# Editing a nanobody against an HPt domain-containing protein

Our starting design was a 120-residue nanobody that sat against a mostly helical face of an HPt domain-containing protein from Eubacteriales, using all three CDR loops and part of its framework. Structures and binding outcomes alike were computed, not measured.

Target: MDREQMEKLAAAGINAVDAMERFMGSDALYKKYMEMFVQDRTYFDLCRAVSTGDWRQAQDASHTLKGICGNLSMTVLYKLFSSQVTLLREGRSDEAAALMPQIDDAYAKAVQAAVQMRTW

Starting binder: EVQLLESGGGLVQPGGSLRLSCAASGFTFDEDIMSWVRQAPGKGPEWVSAIMQKWDSTDYADSVKGRFTISRDNSKNTLYLQMNSLRAEDTAVYYCAKQHADDDGPTYYRGQGTLVTVSS

Folding the sequences together gives this model.
């Protein structure tokens, strides 16, 4: 992964240096897992759960997304989901739902970056 | 504390087989990526295989594809690497690694390694 690619990931809230360390320099493995992130439906499940007030399902989806984002070095999303999981566990569902605009924006940027990686 | 203990290495002739085990302890089951990494004498580390249970994904370096199989037994908290059709170039210390999704420590944990020697 070259410097320009790493800068594009950083602009999308993804720590490329951390990712290279986690995947021990295997760009191919990271690229495959980023494609699996694009295909994963858990974000859709979170959005639905929040919109219908199903806070148990929202907590489960948010916790799953936190783990995925941590493993993929998506540091912006990781911090947002970490906050959301804490709020949901404390029963602060209105505050957890209030994070969704920031989550939606960060998620869109991360997905866009993962899609661009298809050409790398 | 997270502990990973590799075993099953040894001396084997070319064309032979070995099964490596990695006993994991000090954490509850989660969906972090687990992998096998090897380091040949005088060389840098090389990732060999990875498994991510959330996405039912197993992945292999091209050099071992078709010969090695990664698997996991969650009831025993144990990761395996079945190595078939071994070659001299597979000689290395093999490490089990677990990614650390959270931002409060190293990016991954690894064990002490187990030596595999493939020699006539």
């Amino acid at each position: 992964m070259d410097r320009e690619q790493m800068e594009k990931l950083a602009a999308a809230g993804i720590n490329a240096v951390d990712a290279m360390e986690r995947f021990m320099g295997s760009d191919a493995l990271y690229k495959k897992y980023m494609e699996m992130f694009v295909q994963d439906r858990t974000y859709f499940d979170l959005c639905r759960a929040v919109s219908t007030g199903d806070w148990r399902q929202a907590q489960d989806a948010s916790h799953t997304l936190k783990g995925i984002c941590g493993n993929l070095s998506m540091t912006v999303l990781y911090k947002l989901f970490s906050s959301q999981v804490t709020l949901l566990r404390e029963g602060r569902s209105d505050e957890a739902a209030a994070l969704m605009p920031q989550i939606d924006d960060a998620y869109a940027k991360a997905v866009q970056a993962a899609v661009q990686m298809r050409t790398w | 504390e997270v502990q990973l203990l590799e075993s099953g290495g040894g001396l084997v002739q070319p064309g032979g087989s070995l099964r490596l085990s990695c006993a994991a302890s000090g954490f509850t089951f989660d969906e972090d990526i687990m992998s096998w990494v090897r380091q040949a004498p005088g060389k840098g580390p090389e990732w060999v295989s990875a498994i991510m249970q959330k996405w039912d994904s197993t992945d292999y370096a091209d050099s071992v594809k078709g010969r090695f199989t990664i698997s996991r037994d969650n009831s025993k908290n144990t990761l395996y690497l079945q190595m078939n059709s071994l070659r001299a170039e597979d000689t290395a210390v093999y490490y089990c690694a677990k990614q650390h999704a959270d931002d409060d420590g190293p990016t991954y944990y690894r064990g002490q390694g187990t030596l595999v020697t493939v020699s006539s």

Numbering runs sequentially along each chain, without an antibody scheme. CDR1 met the target's Asn71, CDR2 covered the patch around its Tyr33 and Met36, and CDR3 stretched from its Arg22 to its Tyr78. Each design was compared with its parent, the best design so far.

## D32H/H100Q

The binder's Asp32 hydrogen-bonded to target Asn71, and His100 made a backbone hydrogen bond to target Arg22. After D32H/H100Q, predicted binding was greatly reduced. Gln100 kept its bond, but His32 only grazed Asn71, and CDR3 lost contacts with target Gly70 and Tyr78. Losses in both loops may have added up.

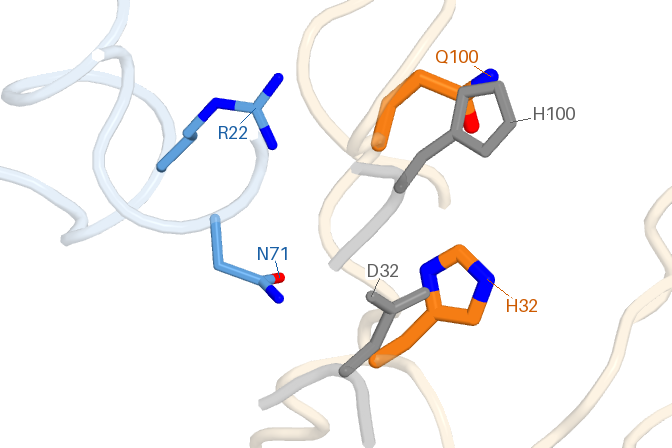
D32H/H100Q beside target Arg22 and Asn71, with old side chains gray, new ones orange and target residues blue. Dashes in these pictures mark polar contacts in a single prediction; the discussion ignores those that don't recur across predictions.

## I33L/K54S

Binder Ile33 lay against target Phe23, Tyr33 and Asn71, and Lys54 against target Thr64. Following I33L/K54S, computed affinity decreased. Leucine kept the packing but lost a backbone hydrogen bond to Asn71, while serine, probably too short, made no lasting contact.

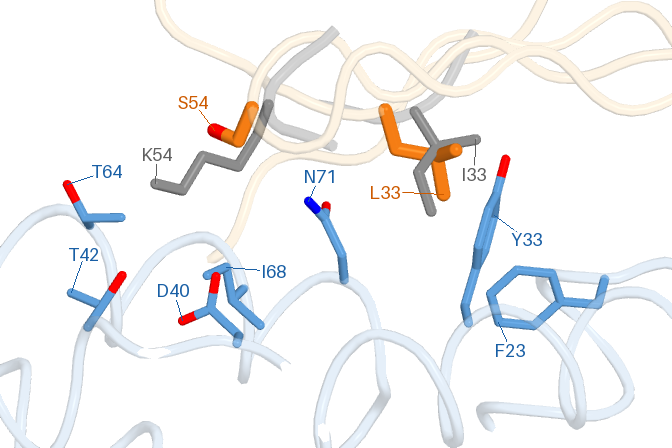
I33L/K54S with target Phe23, Tyr33, Thr64 and Asn71.

## A101P/Y108N

Next came A101P/Y108N, where the binder's alanine had touched target Gly70 and its tyrosine target Met24. The result was a looser predicted binder than the parent. Both new residues reached target Arg22, but the binder lost hydrogen bonds from Asp32, His100 and Asp102. Rigid proline may have shifted the loop.

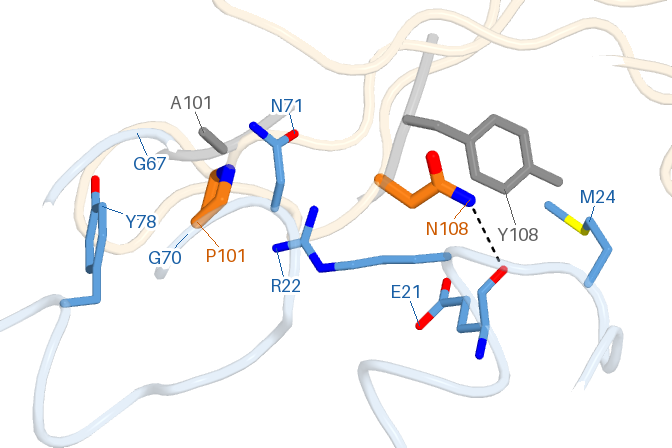
A101P/Y108N with target Glu21, Arg22, Met24 and Gly70.

## I33P/D59R

Binder Ile33 made its backbone bond to target Asn71, while Asp59 formed a salt bridge with target Lys32. With I33P/D59R, the binder was expected to grip far worse. No reliable pose emerged, so we can only infer why: proline has no backbone NH to donate, and arginine would bring positive charge near a lysine.

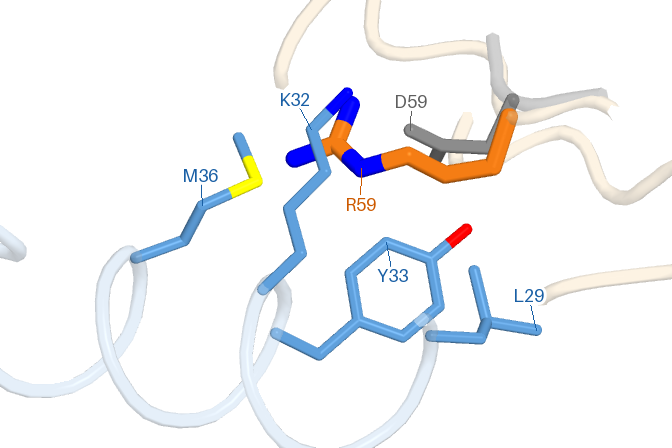
D59R laid onto the parent's pose, with target Leu29, Lys32, Tyr33 and Met36.

## W55I/D59E

Binder Trp55 nestled among target Tyr33, Met36, Phe37 and Ile68 and hydrogen-bonded to Asp40; binder Asp59 paired with target Lys32. Modelled binding after W55I/D59E was reduced. Isoleucine reached only Met36 and Ile68, and glutamate touched Lys32 without a salt bridge. Either loss could have mattered.

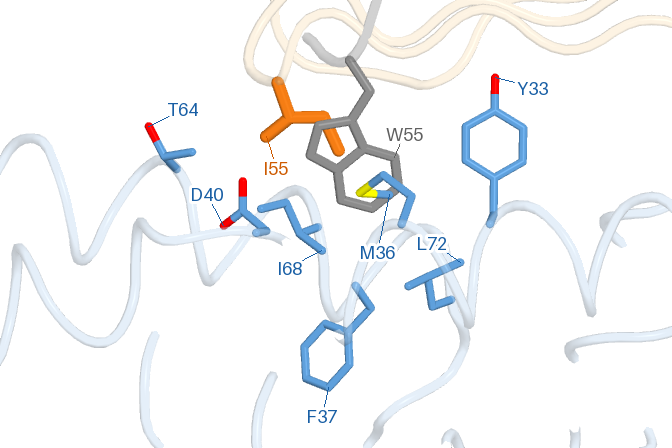
W55I among target Tyr33, Met36, Phe37, Asp40 and Ile68.

## D32K/S57G

The binder's Asp32 bonded to target Asn71, and its Ser57 rested on target Met36. Predicted affinity fell sharply following D32K/S57G. The binder could not be placed with confidence, leaving charge reversal and a more flexible CDR2 as untested explanations.

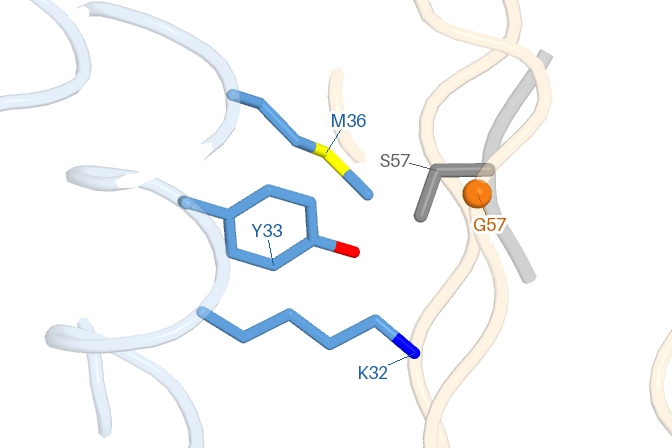
S57G with target Lys32, Tyr33 and Met36.

## D102Y/T107I

D102Y/T107I replaced an aspartate hydrogen-bonded to target Tyr78 and a threonine lying against target Glu21 and Arg22. This gave a looser binder in the prediction. Isoleucine kept both neighbours, and tyrosine reached target Asn15, Asp18, Thr75 and Tyr78. Contacts with target Ser26, Gly70 and Asn71 were lost elsewhere, perhaps the price of accommodating more bulk.

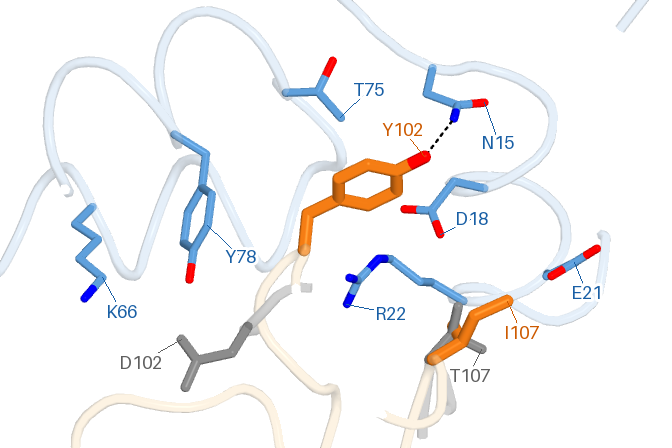
D102Y/T107I with target Asn15, Asp18, Glu21, Arg22 and Tyr78.

## E31T/D102G

Binder Glu31 had no stable partner, and Asp102 bonded to target Tyr78. With E31T/D102G, the binder was predicted to grip better, and it became the parent. Thr31 settled against target Thr64, Gly67 and Ile68 and made a backbone hydrogen bond to Asn71, as binder Asp32 lost its own bond there. Gly102 hardly touched the target. Threonine's fit seemed the likelier cause, though neither edit was tested alone.

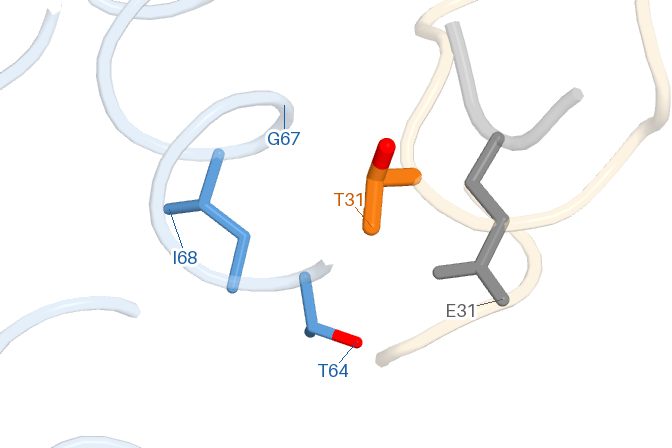
E31T with target Thr64, Gly67 and Ile68.

## G102D/T107S

In this parent, Gly102 skimmed target Arg22 and Tyr78, and Thr107 lay against target Glu21 and Arg22, hydrogen-bonding to the former. After G102D/T107S, computed binding was reduced. Aspartate did not recover its Tyr78 bond, and serine made only a backbone bond to Arg22, suggesting that threonine's methyl group had helped seat it.

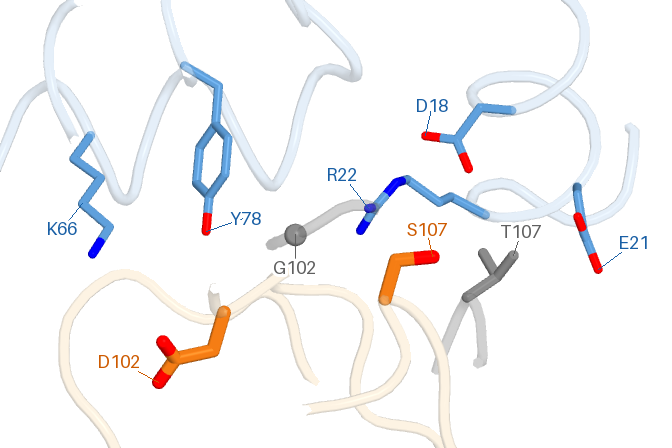
G102D/T107S with target Glu21, Arg22 and Tyr78.

## W55L/G102R

Binder Trp55 filled its largely hydrophobic site, now including target Leu72, while Gly102 made only glancing contact. Following W55L/G102R, predicted affinity dropped steeply, with no dependable pose to inspect. Leucine, like isoleucine earlier, may have been too small, but the arginine could also have been responsible.

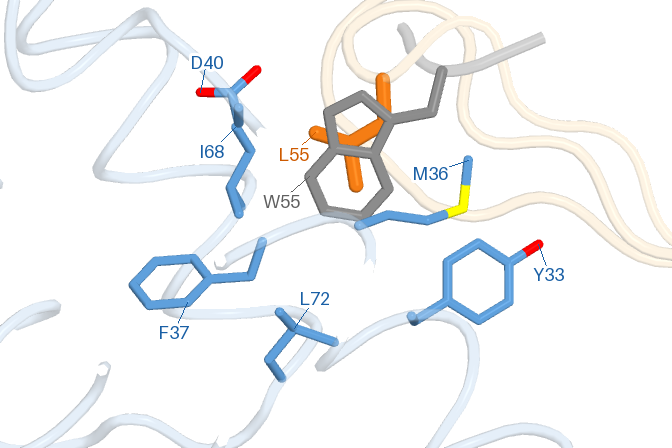
W55L with target Tyr33, Met36, Phe37, Asp40, Ile68 and Leu72.

## T31F/Q99L

T31F/Q99L changed the threonine on the target's Thr64–Asn71 stretch and a glutamine hydrogen-bonded to target Arg22. The resulting binder was modelled as looser than the parent. Leu99 lay against target Arg22 and Phe23. Phe31 reached target His63 but gave up Ile68 and the Asn71 bond, so its ring was plausibly too large.

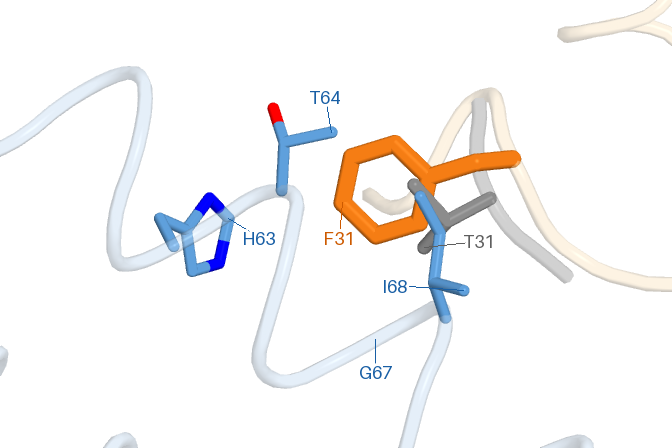
T31F with target His63, Thr64, Gly67 and Ile68.

## Q99L/H100F

Binder Gln99 and His100 both hydrogen-bonded to target Arg22. With Q99L/H100F, the predicted grip improved, and both edits were carried forward. Leu99 made a backbone bond to Arg22 and touched target Phe23, Phe100 covered target Gly70, Asn71 and Tyr78, and binder Asp103 bonded to Tyr78. Burying more nonpolar surface probably helped. Notice that Q99L had just appeared in a losing pair: a pair's outcome need not describe each member.

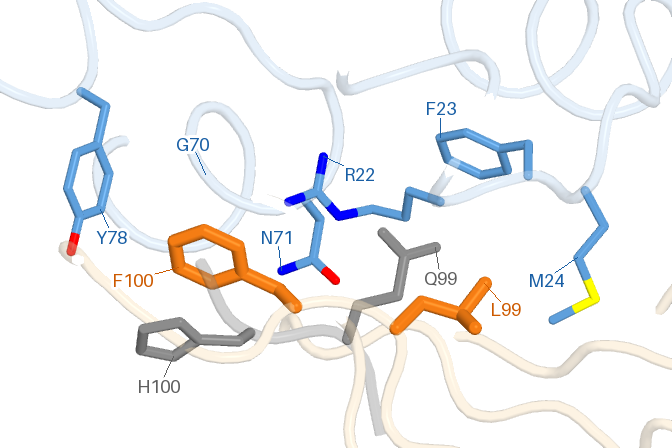
Q99L/H100F with target Arg22, Phe23, Gly70, Asn71 and Tyr78.

## T31V/F100E

Binder Thr31 touched target Thr64, Gly67 and Ile68, and Phe100 covered target Gly70, Asn71 and Tyr78. Binding after T31V/F100E was predicted to be much weaker. Valine lost Ile68, and glutamate left the ring's patch, making just a backbone bond to target Arg22. A charge was probably a poor substitute for aromatic packing.

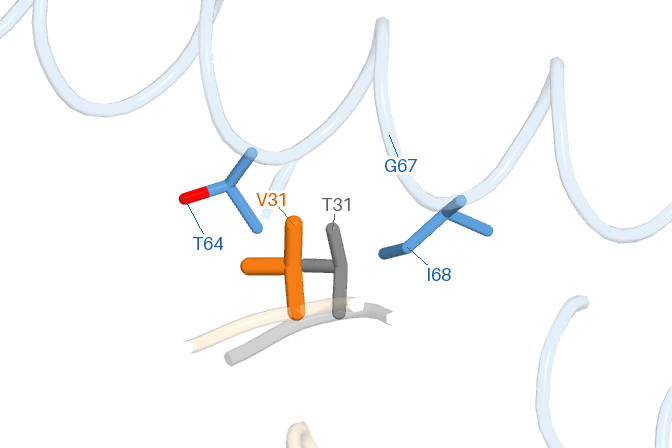
T31V with target Thr64, Gly67 and Ile68.

## T58K/F100Y

Binder Thr58 only brushed target Lys32, while Phe100 sat beside target Tyr78. Following T58K/F100Y, computed affinity decreased greatly. Tyrosine kept the ring's contacts and added a hydrogen bond to Tyr78, lysine remained peripheral, and binder Thr31 lost target Ile68. These contacts did not explain so large a drop.

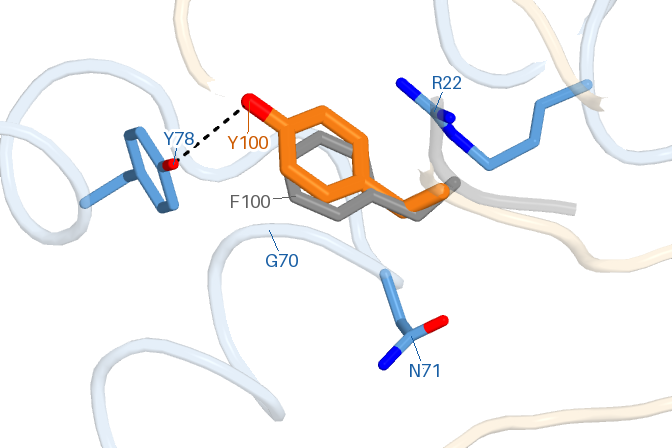
F100Y with target Arg22, Gly70, Asn71 and Tyr78.

## D103P/P106G

D103P/P106G replaced the aspartate bonded to target Tyr78 and a proline with no regular partner. It produced a far looser predicted binder. Pro103 touched target Lys79 instead, Gly106 made a backbone bond to target Asp18, and binder Phe100 lost target Asn71. Relocating a proline may have reshaped CDR3.

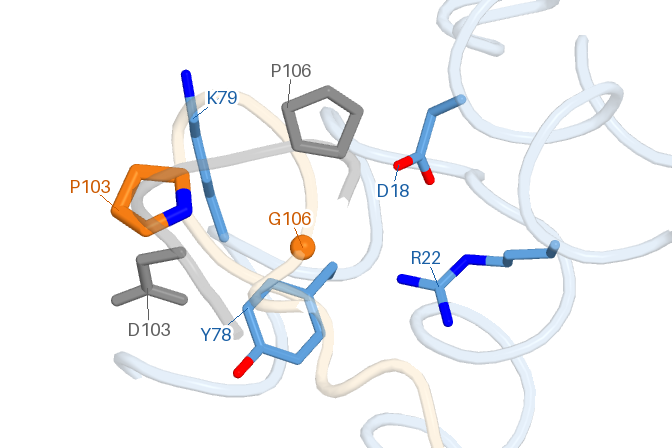
D103P/P106G, with the parent laid onto the new pose, near target Asp18, Arg22, Tyr78 and Lys79.

## D59F/G105Q

Binder Asp59 touched target Leu29 and formed its salt bridge with Lys32, while binder Gly105 had no persistent contact. With D59F/G105Q, the binder was expected to grip better, and the edits were kept. Phe59 lay against target Leu29, Lys32 and Tyr33, and binder Ala50 also reached Tyr33. Gln105 found no steady partner, so hydrophobic packing plausibly outweighed the lost salt bridge, although the edits were never separated.

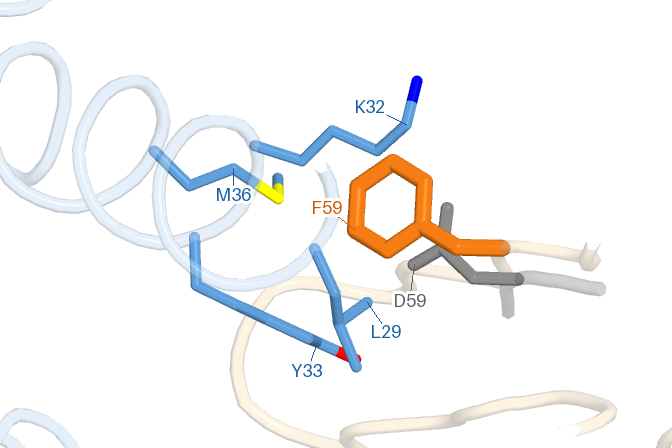
D59F with target Leu29, Lys32, Tyr33 and Met36.

## E31T/D59F/Q99L/H100F/D102G/G105Q

The best design carried these six edits. It was predicted to bind far better than the start, with a confidently modelled interface.

Final binder: EVQLLESGGGLVQPGGSLRLSCAASGFTFDTDIMSWVRQAPGKGPEWVSAIMQKWDSTFYADSVKGRFTISRDNSKNTLYLQMNSLRAEDTAVYYCAKLFAGDDQPTYYRGQGTLVTVSS

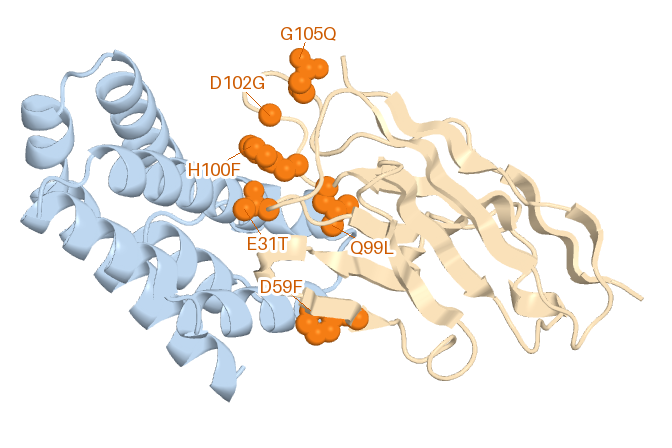
The whole final complex, target pale blue and binder pale orange, with side chains that differ from the start as orange spheres.

So what did this target want? Remembering that edits came in pairs, the predictions favored aromatic binder residues at three places: Trp55 between target Met36 and Ile68, Phe59 beside target Leu29 and Tyr33, and Phe100 over target Gly70 and Tyr78. They also favored compact Thr31 and branched Ile33, both with backbone bonds to target Asn71, nonpolar Leu99 against target Phe23, and polar Asp103 and Thr107 bonding to target Tyr78 and Glu21. Glycine sufficed at binder position 102.

The predictions went against binders with smaller side chains at 55, bulk at 31 or 102, glutamate or tyrosine at 100, added positive charge at 32, 58 or 59, or new prolines in the contacting loops.